# Shaping a nanobody against a YdhG-like protein

The target is a YdhG-like domain-containing protein from Bacteroidota.

Target sequence: MSTVAFKSIEAYHAQFPQEVKTRLQKLFQILQQELPGAEICFRYNMPTFRYTKNVVHYAAFTAHIGFYPTPKPILFFKNELSTFKTSKGAIQFQHNQPMPWELIKTIVRYRLKQV

Starting nanobody (VHH) sequence: QVQLVESGGGLVQAGGSLRLSCAASGNISDIKAVGWYRQTPGSQRELVATILADGGYYAGNTNYVDSVKGRFTISGDNAKNTVYLQMSSLKPEDTAVYYCNLELLEDGDDDEDNYWGQGTQVTVSS

This is the structural model for those sequences.
Amino acid sequence: MSTVAFKSIEAYHAQFPQEVKTRLQKLFQILQQELPGAEICFRYNMPTFRYTKNVVHYAAFTAHIGFYPTPKPILFFKNELSTFKTSKGAIQFQHNQPMPWELIKTIVRYRLKQV
Amino acid sequence: QVQLVESGGGLVQAGGSLRLSCAASGNISDIKAVGWYRQTPGSQRELVATILADGGYYAGNTNYVDSVKGRFTISGDNAKNTVYLQMSSLKPEDTAVYYCNLELLEDGDDDEDNYWGQGTQVTVSS
């Protein structure tokens, strides 16, 4: 039985080109630091940090990394996110643009207060 | 509150092709994970292929079980809320009931929406 396509977070990251893999690894490190003791698992076929509830997800795509901190943080930081593509529950970080690491930390800290 | 309807199954000769469709109706979010699974009698459902949609992109993050790589392609049409499995170079061992699974990423809480279709039979004769 194989109901999971990925066996570990490292295996998930390894399928992407080096530049993307490096970004995913740093994103993971930041999430791990900001969410101490969170369960790390796969939901929606995406790396997921979870306490009793899902806190954040992320996934890599051809042209961007999708970040899924739920709708409220996205709405709250709408102005800070003005240069990124967003939807109700998703933020897109294009591979050809710098990652906003400090903004990501700020968003995660905001999300953590909700859980 | 979401219904999935698979279609496109049938009887086909080995080496042939079929295209399965999974049409979703109801309240469908922009962020969704869709998978095709298959099952033979006496076995557990086996993952075949997955696709993750992020907004208007059904051709995003995909994955395939090794036995179908190069032969099957998962794709989606976000405007129609439909995901496809294009099956080529079909083999008798691909004979199974194929099920579509939809996971909707709701408001990020524990309320997960996980839906299954009733399945469509694919039979590959030698």

The site spans strands and loops, where the target's Tyr44, Met46, Phe61 and Tyr68 lie among polar Asn45 and His64 and basic Arg43, Arg50 and Lys88. All three of the binder's CDR loops reach it. Residues are numbered sequentially along each chain, without an antibody numbering scheme.

Nothing here is measured: structures and outcomes alike are computed predictions. Each candidate carries one or more swaps made on the template, the best design so far.

## CDR1 and CDR2 around the target's Tyr44 and Phe61

Does the L52N candidate lose or gain affinity relative to the template?

Result: It is predicted to lose a great deal, and the template stays. In CDR2, Leu52 rests against the target's Met46 and Phe61. With asparagine, the binder cannot be placed reliably. A polar amide probably suits these nonpolar neighbours poorly.

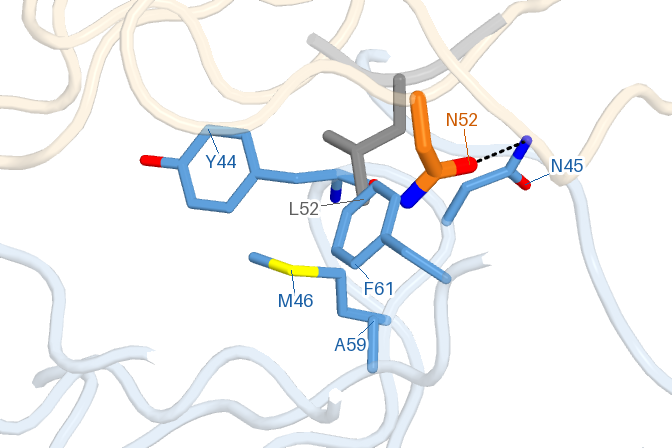
L52N beside the target's Met46 and Phe61, with the old side chain gray, the new one orange and target residues blue. Each close-up shows one of several predicted models, with close polar atoms joined by dashes; the discussion ignores those that don't recur across predictions.

Does the A33L candidate still hold onto the target as well as before?

Result: Yes, and it is predicted to hold better, so it becomes the template. Ala33 in CDR1 meets only the target's Tyr44, whereas leucine also reaches Asn45 and Ser2. The binder's Glu103 picks up the target's Met1 too. The longer side chain seems to fill space that alanine leaves empty.

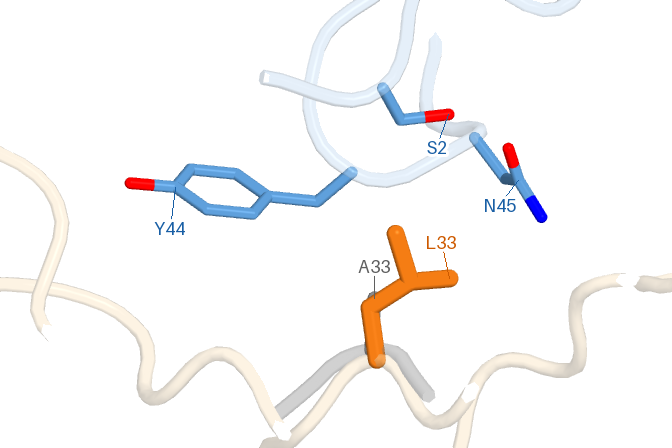
A33L with the target's Ser2, Tyr44 and Asn45.

How does L52I alter the interaction between binder and target?

Result: The predicted interaction is diminished, and leucine stays. Isoleucine keeps the target's Phe61 but trades Met46 for Asn45, while the binder's Glu103 leaves the target's Met1. The two side chains match in size, so branching nearer the backbone probably spoils the fit.

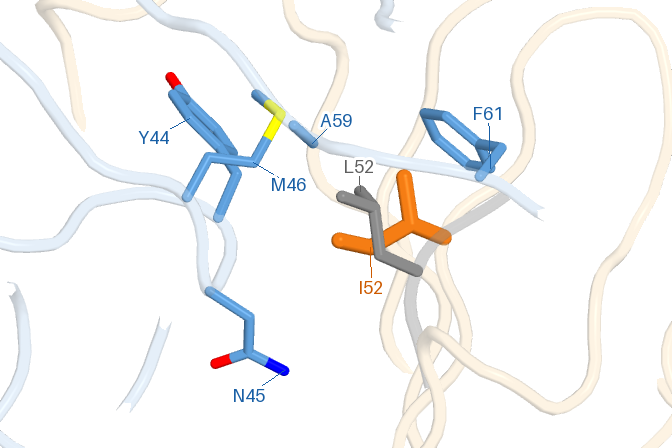
L52I with the target's Asn45, Met46 and Phe61.

## CDR3 and its neighbouring loops

Would D107H together with G108E hurt how this binder sticks to the target?

Result: No, little effect is expected, and neither swap is kept. In CDR3, Asp107 lies against the target's Pro71 and forms a salt bridge with its Lys88; histidine finds no lasting partner. Binder position 108 only grazes the target before and after. The salt bridge may matter little, although the swaps could offset each other.

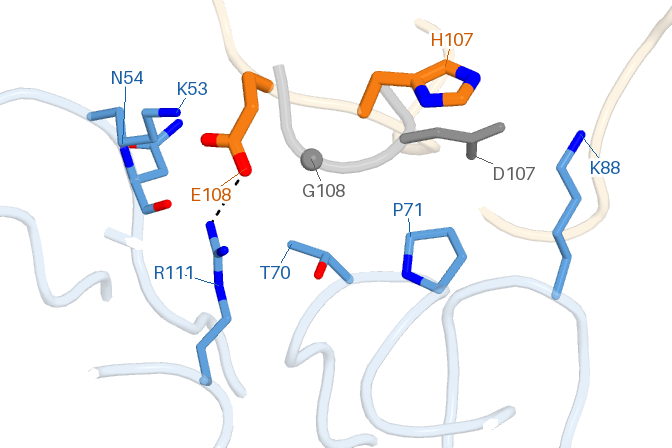
D107H and G108E with the target's Lys53, Thr70, Pro71 and Lys88.

Which better describes the L52G candidate: a stronger binder than the template, or a weaker one?

Result: A far weaker one, as modelled, and it is dropped. Glycine gives up the target's Met46 and Phe61 and merely brushes Asn45. The binder's Ile31 and Leu105 lose the target's Tyr68 and Met46 respectively, although its Lys32 gains the target's Tyr44. Removing this side chain appears to unsettle the other loops.

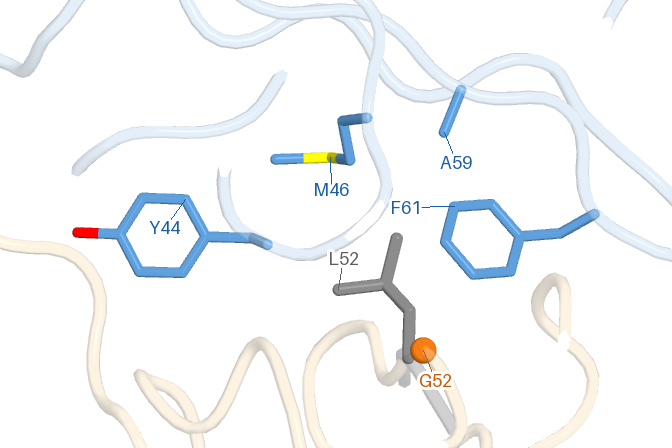
L52G with the target's Met46, Ala59 and Phe61.

Does L33P bring a loss or a gain of affinity relative to the template?

Result: A predicted loss, so Leu33 stays. Proline retains the target's Tyr44 but misses Ser2 and Asn45. Its compact ring probably lacks leucine's reach and may also strain the CDR1 backbone.

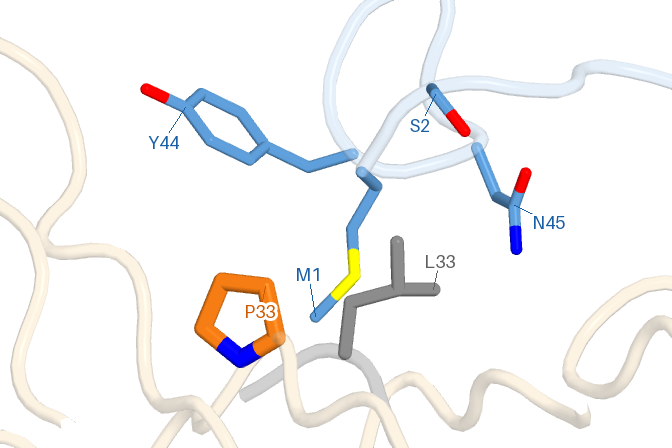
L33P with the target's Ser2, Tyr44 and Asn45.

With E103K, does the binder still hold onto the target as well as before?

Result: Yes, and the computed hold is better, making this the template. Glu103 in CDR3 touches the target's Met1 and Tyr44; lysine keeps only Tyr44. That tyrosine gains a backbone hydrogen bond with the binder's Asp110 and contact with its Asp111, while the binder's Leu105 leaves the target's Met46. Lysine forms no salt bridge to the target, so it may help indirectly by settling this very acidic loop.

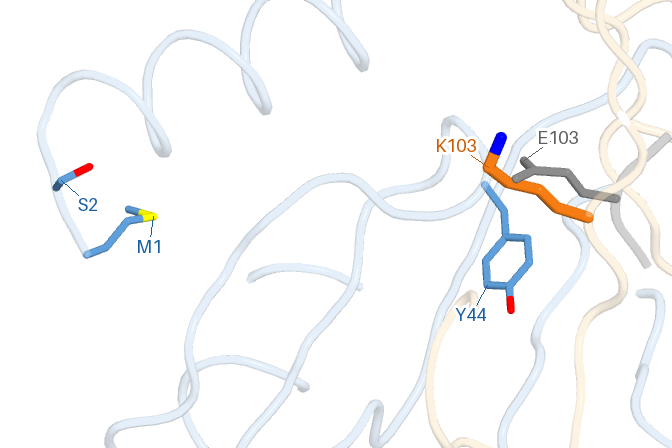
E103K with the target's Met1, Ser2 and Tyr44.

## Polar and nonpolar contacts of CDR2 and CDR1

How does D54E alter the interaction with the target?

Result: It leaves the predicted interaction essentially unaltered, and Asp54 stays. At this CDR2 position, both acids lie against the target's Phe61 and Tyr68 and hydrogen-bond to His64 and Tyr68. Glutamate also reaches the target's Gln92, while the binder's Asp111 leaves the target's Tyr44. Extra length seems tolerable when the carboxylate keeps its partners.

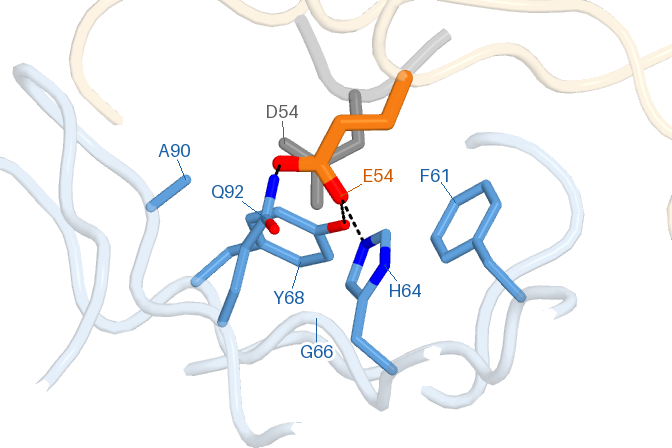
D54E with the target's Phe61, His64, Tyr68 and Gln92.

Would L52W hurt how this binder sticks to the target?

Result: Yes, it is predicted to hurt badly, and it is discarded. Leucine fits against the target's Met46 and Phe61, but tryptophan yields no dependable arrangement of the complex. Its double ring is plausibly too bulky, though there are no contacts to confirm this.

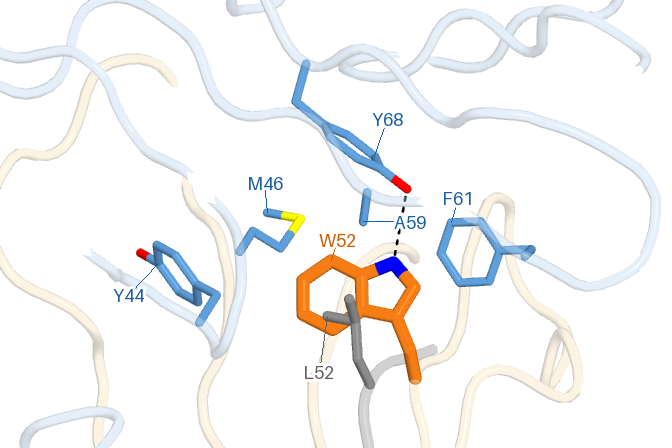
L52W with the target's Met46, Phe61 and Tyr68.

Is the L33A candidate a stronger binder than the template, or a weaker one?

Result: It is predicted to be far weaker, so Leu33 remains. Returning to alanine preserves contact with the target's Tyr44 but gives up Asn45, which the binder's Asn63 now touches. The backbone hydrogen bond between the binder's Asp110 and the target's Tyr44 also disappears, suggesting that leucine helps support CDR3.

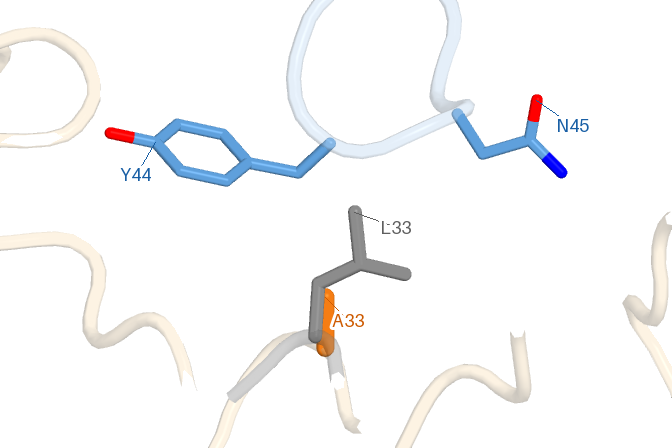
L33A with the target's Tyr44 and Asn45.

Does the D54N candidate lose or gain affinity relative to the template?

Result: It loses predicted affinity and is set aside. Asparagine still hydrogen-bonds to the target's His64 and Tyr68 but no longer nestles against Tyr68. The binder's Asp110 and Asp111 also lose contacts with the target's Tyr44, which its Glu112 takes up. Since glutamate is tolerated, the negative charge probably matters, perhaps by strengthening those hydrogen bonds.

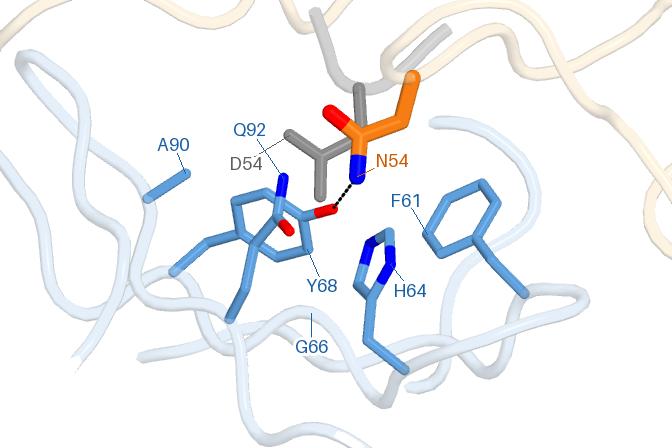
D54N with the target's Phe61, His64 and Tyr68.

## The CDR3 edge and the aromatic centre

Does a candidate with L104P and D107Y still hold onto the target as well as before?

Result: Yes, it is modelled to hold better, and both swaps enter the template. Proline forfeits Leu104's backbone hydrogen bond to the target's Tyr44. Asp107 by now only skims the surface, whereas tyrosine lies against the target's Pro71 and Lys88 and hydrogen-bonds to the latter. Farther away, the binder's Tyr58, Gly60 and Asn61 gain the target's Phe16, Gln15 and Tyr12 respectively, while its Leu105 leaves the target's His57 and Tyr68. Tyrosine may add packing and proline may stiffen the loop, but neither can be credited alone.

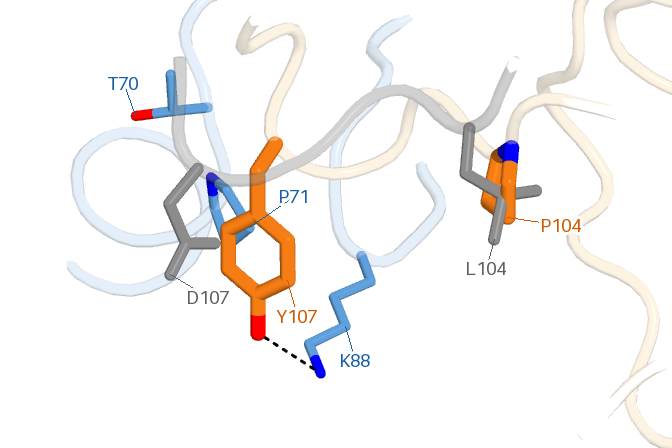
L104P and D107Y with the target's Thr70, Pro71 and Lys88.

How does L105G alter the interaction between binder and target?

Result: The computed interaction is greatly diminished, and Leu105 stays. This CDR3 leucine leans on the target's Tyr44, while glycine makes no stable contact. The binder's Tyr58 and Gly60 also lose the target's Phe16 and Gln15. A new salt bridge from the binder's Glu106 to the target's Lys88 apparently cannot make up for lost packing and a presumably looser loop.

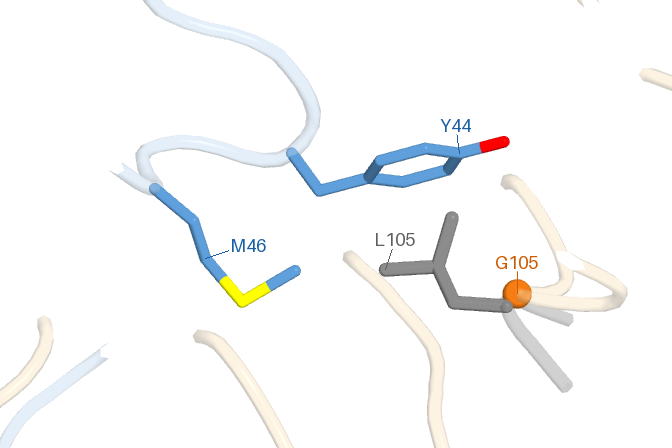
L105G with the target's Tyr44 and Met46.

Would L52A hurt how this binder sticks to the target?

Result: Yes, severe harm is predicted, and the template stands. Alanine touches the target's Asn45 and Met46 but loses Phe61, and the binder shifts. Its Ile31 leaves the target's Tyr68 and Ala90 as its Asp30 and Lys32 find new contacts. A methyl group seems too short to keep the binder seated as before.

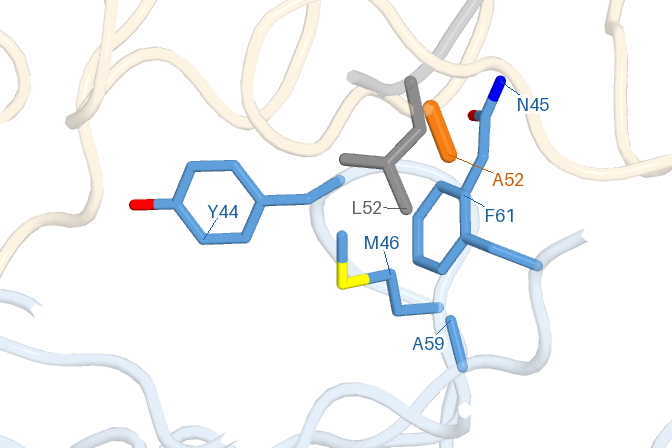
L52A with the target's Asn45, Met46 and Phe61.

Which better describes the D110F candidate: stronger than the template, or weaker?

Result: Weaker, by prediction, so Asp110 is retained. This CDR3 aspartate forms salt bridges with the target's Arg43 and Arg50 and hydrogen bonds with its Tyr44 and Asn54. Phenylalanine instead rests against the target's Tyr44, Met46 and His57, and the binder's Tyr107 loses its hydrogen bond to the target's Lys88. The added packing appears a poor exchange for a charged network.

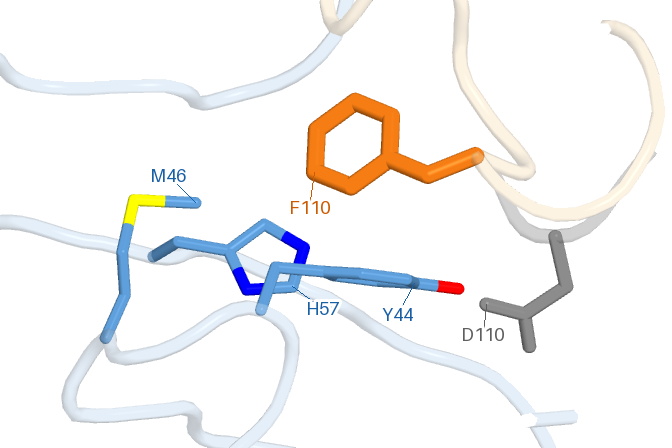
D110F, with the old binder laid onto the new pose, beside the target's Tyr44, Met46 and His57.

Does a candidate with D30Y and L52Y lose or gain affinity relative to the template?

Result: It is expected to lose a great deal, and neither swap is kept. Asp30 in CDR1 has no consistent partner, while Leu52 meets the target's Met46 and Phe61. With both tyrosines, no trustworthy placement emerges. Crowding at position 52 would agree with the tryptophan result, but D30Y may contribute.

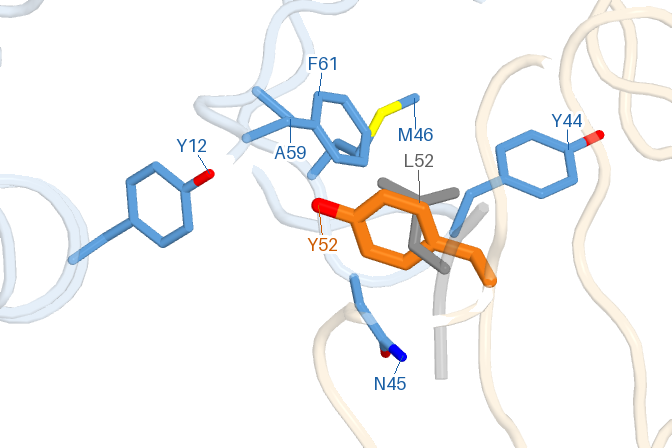
L52Y with the target's Tyr12, Met46 and Phe61.

## The whole interface

The best design carries A33L, E103K, L104P and D107Y, and is predicted to bind far better than the starting nanobody, with a confidently modelled interface.

Its sequence: QVQLVESGGGLVQAGGSLRLSCAASGNISDIKLVGWYRQTPGSQRELVATILADGGYYAGNTNYVDSVKGRFTISGDNAKNTVYLQMSSLKPEDTAVYYCNLKPLEYGDDDEDNYWGQGTQVTVSS

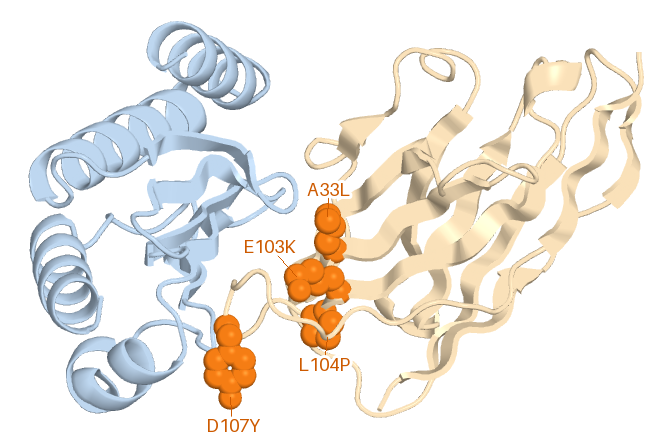
The whole final complex, with the target pale blue, the binder pale orange and side chains that differ from the start as orange spheres.

Against the target's Met46 and Phe61, the predictions favor leucine at binder position 52. Smaller, polar, aromatic and differently branched replacements all fare worse. Nearby, they favor an acid at position 54, facing the target's His64 and Tyr68: either aspartate or glutamate serves, while the neutral amide falls short.

Around the target's Tyr44, they favor leucines at binder positions 33 and 105, and lysine over glutamate at 103. Farther along CDR3, they favor Asp110 opposite the target's Arg43 and Arg50. Pro104 and Tyr107 are favored as a pair, with the tyrosine meeting the target's Pro71 and Lys88.

The changes to avoid, on these predictions, are reshaping Leu52, trimming the leucines at 33 and 105, and removing the negative charge at 54 or 110.